Q: How does a binder grip a site where acidic side chains lie among exposed strand backbone and small hydrophobic patches? The target is a DUF4354 domain-containing protein from Pseudomonadota, and the binder is a nanobody.

Target sequence: MKKSYLLLYPICFLFSIAASSVPPEVIVYAKQKETGSIFSPHKFTYTKDFDVTVVNFSQGEIDLSKYCFKAMLGMKEFNVDTIDEKLASKKLKNGERLRGVVVFSSNNSDVTQANIVQLTDKCKKN

Starting nanobody: QVQLVESGGGMVQPGGSLRLSCAASGFSIQFYIMAWVRRAPGKGPEWVSTIIGSEGNTYYADSVKGRFTISRDNAKNTLYLQMNSLKPEDTALYYCARGGVRSRGLSVEDLDYWGQGTQVTVSS

Computed backbone of the complex, before any changes:
């Protein structure tokens, strides 16, 4: 078990996991950074920054453009706001690591409490 | 090389409309904060509008809200500013600018790359 965040979920063991295609040997480390907000007269948005490191321990190449990051608070997911482009587009070879910034946002202040970042192939389409 | 090239400026009468474009190269605008900033004669830079993030959230200075609309076409890597109900006070050199990943883009200090600007002149 290479994914330490499993202990943070009142698991769901599951099962339906077969739906994910992210190789288990691709590890995401996330260090929590700043929270923030954006005020405008008609819109209020909360943000949470992470320093993210992706390491490809698999034998093959992973194309990060096929995946996206989500921030998690329990079962709640939050979408990327801004991201260092290399984390969204680079192809990582066996043994490569990549570091960058990801910022998540939501109208819901729970995003400021998000503590886990996951890579997923279930990305929102444009 | 990061480049931002504005176009679409010109002379227009009060009440008229213009649409500014900013062609970006060297990066994908969808991953960054993109903003319009203007500099009127004899004045410092004034933040106008920002579009940010994958959701495309938009923000406006009070002086332009309701009259200007920021938008983008991620496939063309192009930022737009639709300016309606133009006033003489809107006369300025308009810049397209990019902010860093952590920037929230509501001030000129948050912006790290700038275009050359396109002139908008509103006069009778």
């Amino acid at each position: 078990m290479k994914k330490s965040y499993l202990l943070l979920y009142p698991i769901c063991f599951l099962f339906s996991i077969a739906a994910s295609s992210v190789p288990p040997e691709v590890i995401v480390y996330a260090k929590q950074k700043e929270t923030g907000s954006i005020f405008s007269p008609h819109k209020f948005t909360y943000t949470k920054d992470f320093d993210v490191t992706v390491v490809n321990f698999s034998q093959g190449e992973i194309d990060l453009s096929k995946y996206c990051f989500k921030a998690m608070l329990g079962m709640k997911e939050f979408n990327v706001d801004t991201i260092d482009e290399k984390l969204a587009s680079k192809k990582l070879k066996n043994g490569e690591r990549l570091r960058g910034v990801v910022v998540f946002s939501s109208n819901n202040s729970d995003v400021t409490q998000a503590n886990i970042v996951q890579l997923t192939d279930k990305c929102k389409k444009n | 090389q990061v480049q931002l090239v504005e176009s679409g400026g010109g002379m227009v009468q009060p009440g008229g409309s213009l649409r500014l474009s900013c062609a970006a190269s060297g990066f994908s605008i969808q991953f960054y904060i993109m903003a319009w900033v203007r500099r009127a004669p004899g004045k410092g830079p004034e933040w106008v509008s920002t579009i940010i993030g994958s959701e495309g959230n938009t923000y406006y200075a009070d002086s332009v809200k309701g009259r200007f609309t920021i938008s983008r076409d991620n496939a063309k890597n192009t930022l737009y500013l639709q300016m309606n109900s133009l006033k003489p006070e809107d006369t300025a050199l308009y810049y397209c600018a990019r902010g860093g990943v952590r920037s929230r883009g509501l001030s000129v200090e948050d912006l790290d790359y700038w275009g050359q600007g396109t002139q908008v002149t509103v006069s009778s």

A: It has to repay the cost of stripping water from polar groups while covering the nonpolar ones. Every structure and outcome here comes from computation, not from measurement. Numbering runs sequentially along each chain and follows no antibody scheme, and each variant is compared with the baseline, the best design so far.

Q: Is R104P, in the binder's CDR3, tolerated without loss of affinity?

A: No, affinity is predicted to fall. R104 forms a salt bridge with target D81, hydrogen-bonds to target T82 and rests against target I38. Proline cannot supply that polar chemistry and also constrains the loop. Either could matter, but the variant has no reliable pose to inspect.

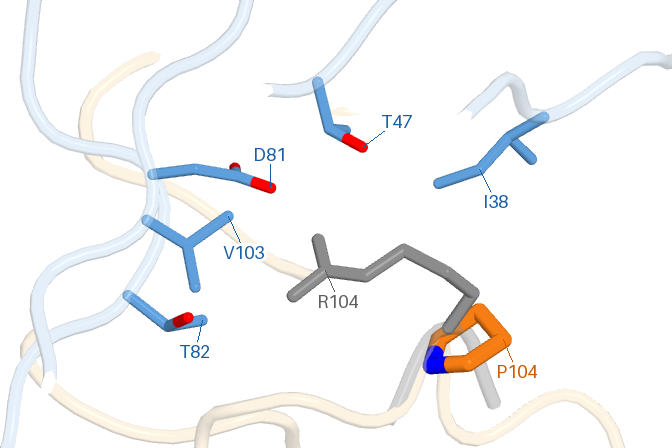
R104P is shown with the old side chain in gray, the new one in orange, and target residues, including I38, D81 and T82, in blue. These views use one predicted model apiece and draw its polar contacts as dashes; the discussion ignores those that don't recur across predictions.

Q: Is the effect of F31Y, in CDR1, positive, negative or null?

A: Null, by prediction. Both rings lie against target I83, E85 and A88, and the main-chain hydrogen bond with I83 persists. The added hydroxyl seems to offer nothing, so F31 stays.

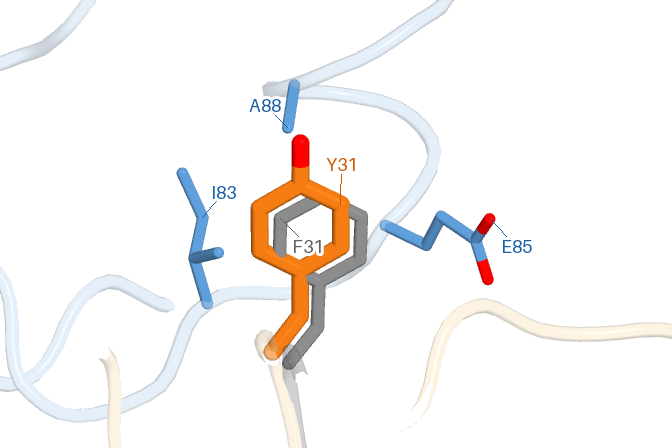
F31Y is shown beside target I83, E85 and A88.

Q: Is L106M, in CDR3, expected to enhance or reduce affinity?

A: It is expected to do neither. Methionine covers target I38 as leucine does, suggesting that either nonpolar chain serves. The baseline keeps leucine.

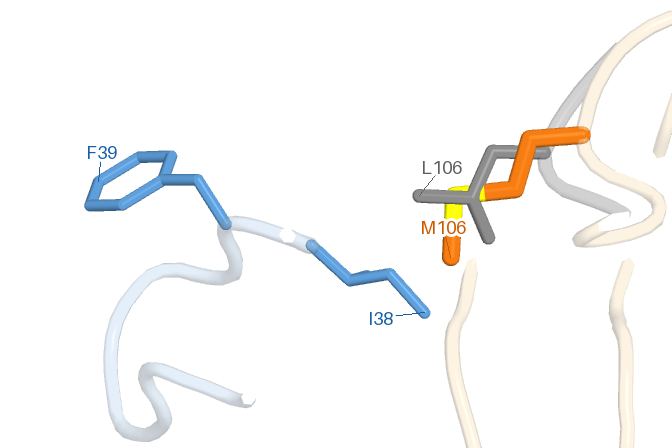
L106M appears with target I38 and F39.

Q: Does the Y59M variant, altered in CDR2, bind more tightly than the baseline?

A: No, modelled binding is essentially unchanged, and Y59 stays. Methionine still touches target I38 but gives up tyrosine's packing on target S40 and K43 and its hydrogen bond to target T45. New contacts elsewhere, including a salt bridge from binder E55 to target K43, may compensate.

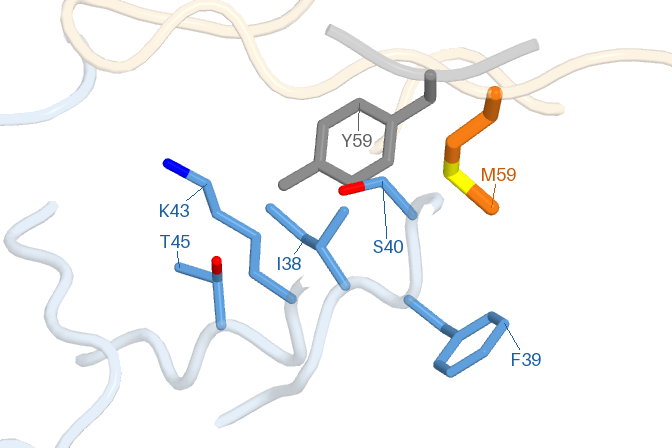
Y59M is drawn with target I38, S40, K43 and T45.

Q: Does R102H, in CDR3, damage binding?

A: It does; predicted binding suffers. R102 pairs with target D49 and D51 and leans on target V101. Histidine is shorter and mostly uncharged, so it probably cannot satisfy those acids, though the variant's placement is too uncertain to confirm this.

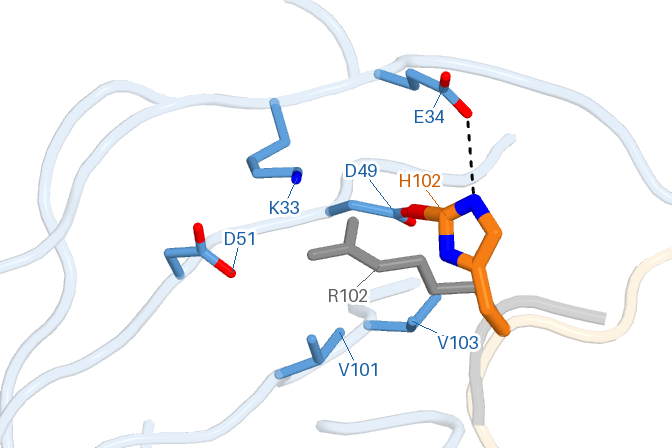
R102H is shown near target D49, D51 and V101.

Q: Would you expect S54T, in CDR2, to help the binder engage?

A: Yes, it is predicted to help, and it joins the baseline. Threonine keeps serine's hydrogen bond to the backbone of target V80 and its main-chain pairing with target D81. Nearby, binder I52 gains contact with target I38, and binder E55 with target N79. The branched side chain may steady the loop while preserving the hydroxyl.

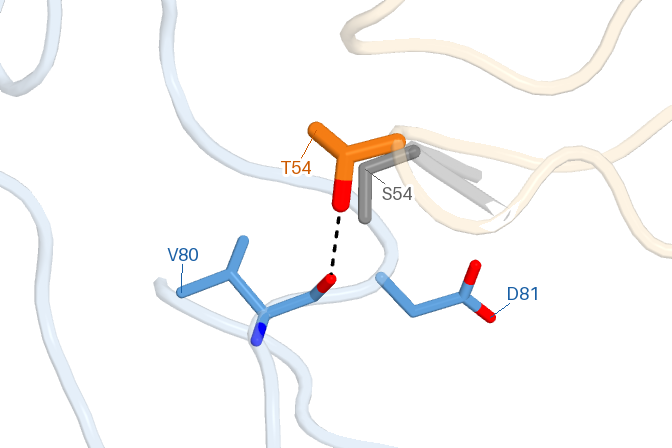
S54T appears beside target V80 and D81.

Q: Is I52L, also in CDR2, tolerated without loss of affinity?

A: No, computed affinity drops. Both isomers touch target I38, although binder E55 loses its packing against target N79. The contacts do not clearly explain the loss.

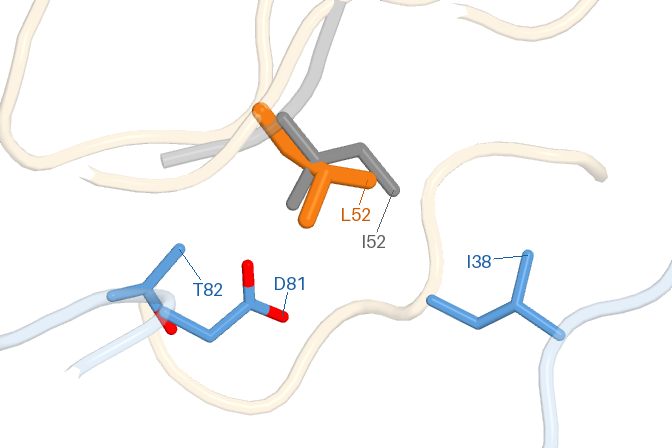
I52L is drawn with target I38, D81 and T82.

Q: Is the effect of V101Y, in the binder's CDR3, positive, negative or null?

A: Strongly negative in the prediction. Tyrosine retains valine's backbone hydrogen bond to target T82 and its packing against target T82, I83, D84 and V101. Binder N57 loses a hydrogen bond to target K43, while binder R102 gains a salt bridge with target E34. That exchange hardly explains so large a drop; perhaps the ring is too bulky for this spot.

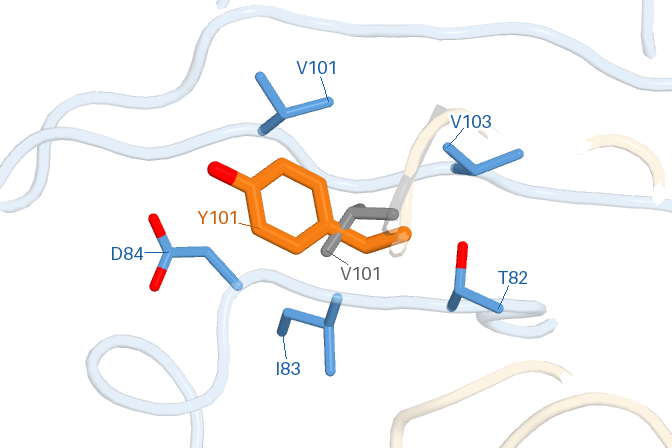
Binder V101Y is shown among target T82, I83, D84 and V101.

Q: Back in CDR2, is I52R expected to enhance or reduce affinity?

A: Neither is expected, so isoleucine stays. Arginine keeps the contact with target I38 and adds a salt bridge to target D81. Neighbouring binder residues gain contacts with target V80, D81 and T82, while binder E55 stops packing against target N79. The cost of desolvating a charge may cancel the gains.

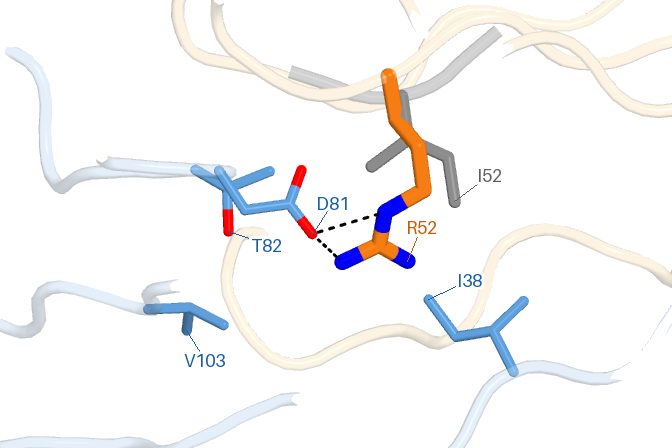
I52R appears with target I38, D81 and T82.

Q: Does the E55L variant, in the same loop, bind more tightly than the baseline?

A: Yes, it is predicted to bind more tightly, and it becomes the baseline. Glutamate hydrogen-bonds to target N79 and pairs with target K124. Leucine instead lies against target D81 and S105, and both its backbone and binder T54 gain hydrogen bonds to D81. Binder I52 and K65 lose touch with target I38 and H42, respectively. Removing a negative charge near an aspartate plausibly lets the loop settle against the strand.

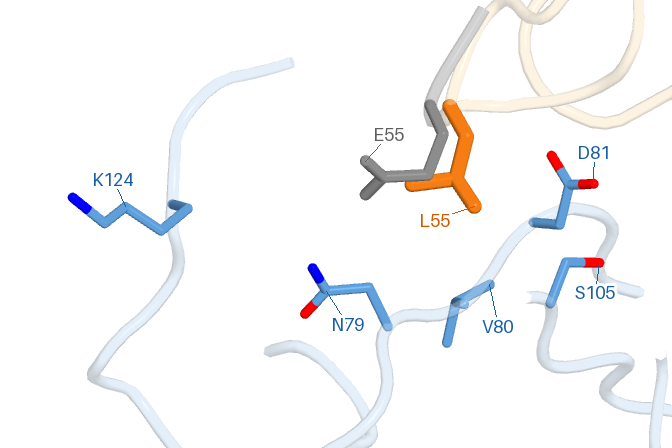
E55L is drawn with target N79, D81, S105 and K124.

Q: Does F31I, in CDR1, damage binding?

A: It does; predicted binding suffers badly. Phenylalanine spans target I83, E85 and A88, whereas the isoleucine variant finds no dependable pose. Since tyrosine is tolerated, this patch seems to want an aromatic ring and not just any hydrophobic group.

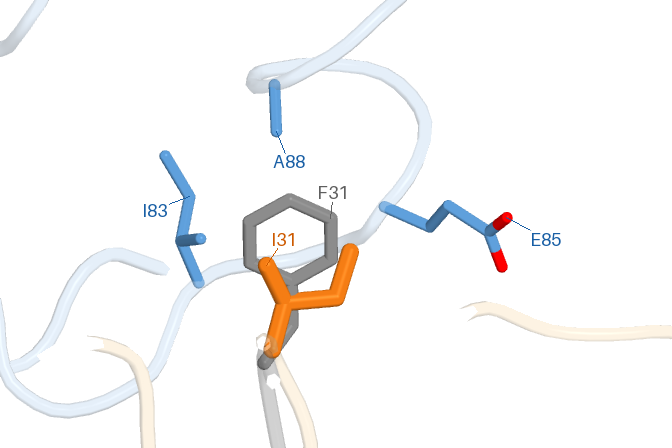
F31I is shown beside target I83, E85 and A88.

Q: Would you expect L106K, in CDR3, to help engagement?

A: No, it is expected to hinder it. Lysine trades leucine's packing on target I38 for a hydrogen bond to the backbone of target F39. Binder L55 and R104 also lose hydrogen bonds to target D81 and T82, respectively. With methionine tolerated, the likely requirement is nonpolar cover for I38.

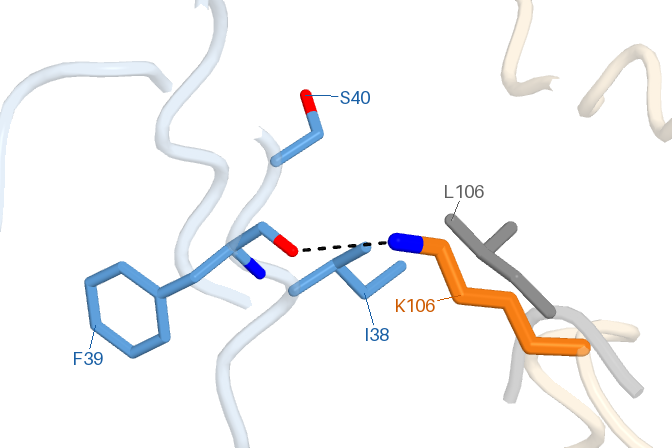
L106K appears with target I38, F39 and S40.

Q: Is Y59E, in CDR2, tolerated without loss of affinity?

A: No, predicted affinity falls sharply. Glutamate touches and hydrogen-bonds to target S40 but abandons tyrosine's contacts with target I38, K43 and T45. Binder T54 and L55 also lose contacts with target D81. Methionine, on an earlier baseline, keeps the I38 contact and does no harm, so the trouble is probably a charge replacing nonpolar packing.

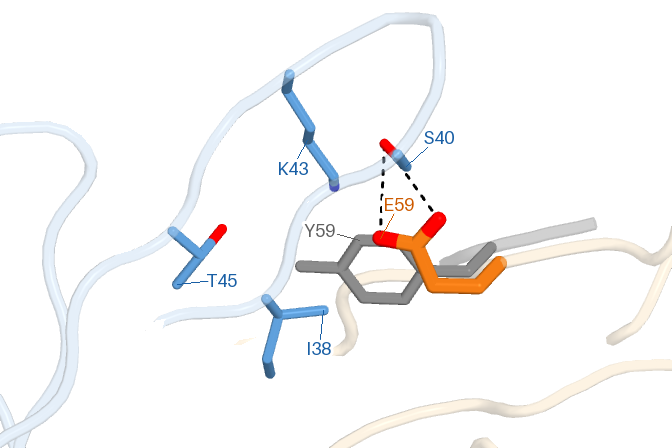
Y59E is drawn with target I38, S40, K43 and T45.

Q: Is the effect of I33A, in CDR1, positive, negative or null?

A: Positive, by prediction, and the mutation is carried forward. Either residue only grazes target T82. Some contacts elsewhere even disappear, including binder N57 with target K43 and binder R104 with target T47, so the contacts do not explain the gain. A smaller side chain might give the neighbouring loops room to settle.

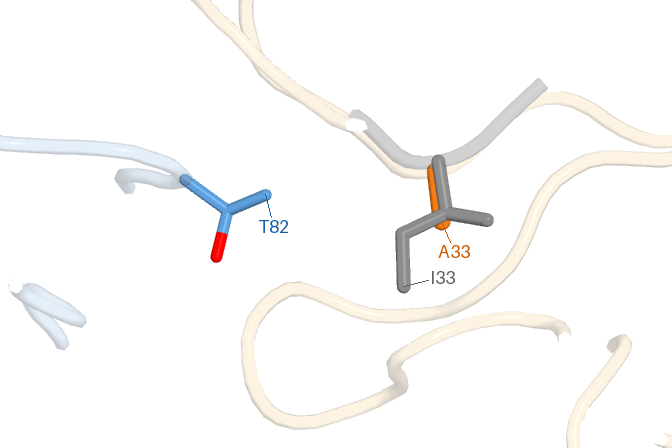
I33A is shown near target T82.

Q: Is G56P, in CDR2, expected to enhance or reduce affinity?

A: It is expected to reduce it greatly. Glycine just brushes target D81, and proline makes no lasting contact. Binder T54 and L55 lose hydrogen bonds to the target's V80 and D81 stretch, and new contacts from binder I52 and Y59 do not make up for them. Proline probably forbids the backbone shape this loop needs.

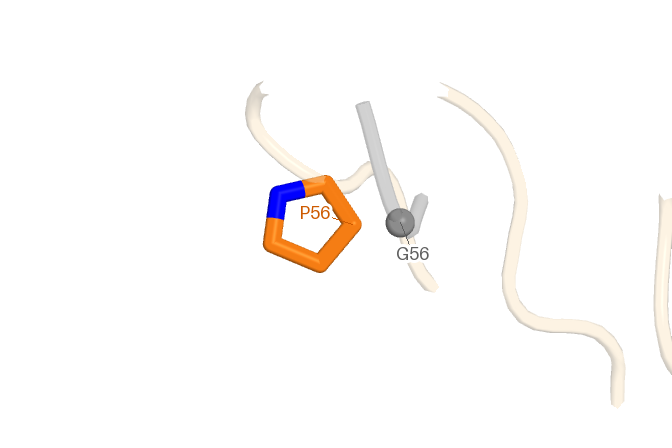
G56P is shown with no target residue close enough to draw.

Q: Does the T58E variant, also in CDR2, bind more tightly than the baseline?

A: No, computed binding is essentially unchanged, so threonine stays. Both residues hydrogen-bond to target K43 through their own backbone, which may be why the swap matters little.

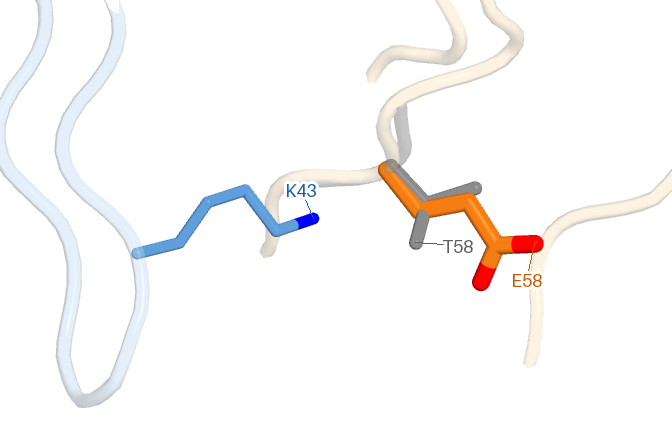
T58E appears beside target K43.

Q: Which design comes out best overall?

A: The one carrying S54T, E55L and I33A. It is predicted to bind far better than the start, with a confidently modelled interface.

Final nanobody: QVQLVESGGGMVQPGGSLRLSCAASGFSIQFYAMAWVRRAPGKGPEWVSTIIGTLGNTYYADSVKGRFTISRDNAKNTLYLQMNSLKPEDTALYYCARGGVRSRGLSVEDLDYWGQGTQVTVSS

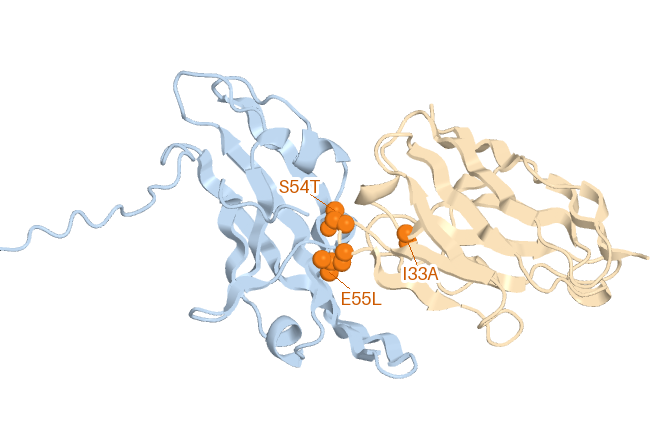
The whole final complex has the target in pale blue and the binder in pale orange, with side chains that differ from the start as orange spheres.

Q: What does this target want from a binder?

A: In CDR3, the predictions favor arginines at binder 102 and 104, facing target D49, D51 and D81, and a compact valine at binder 101. In CDR1, they favor an aromatic ring at 31 against target I83, E85 and A88, and a small residue at 33; binder S28 and Y32 also hold E85, though neither is varied.

In CDR2, they favor threonine at 54, leucine at 55 and glycine at 56, a combination that keeps the loop hydrogen-bonded to target V80 and D81. Binder 59 and 106 do best with uncharged side chains that cover target I38.

They argue against proline at binder 56 or 104, tyrosine at 101, histidine at 102, isoleucine at 31, leucine at 52, glutamate at 59 and lysine at 106. An extra salt bridge does not guarantee a predicted gain, even on this acidic surface.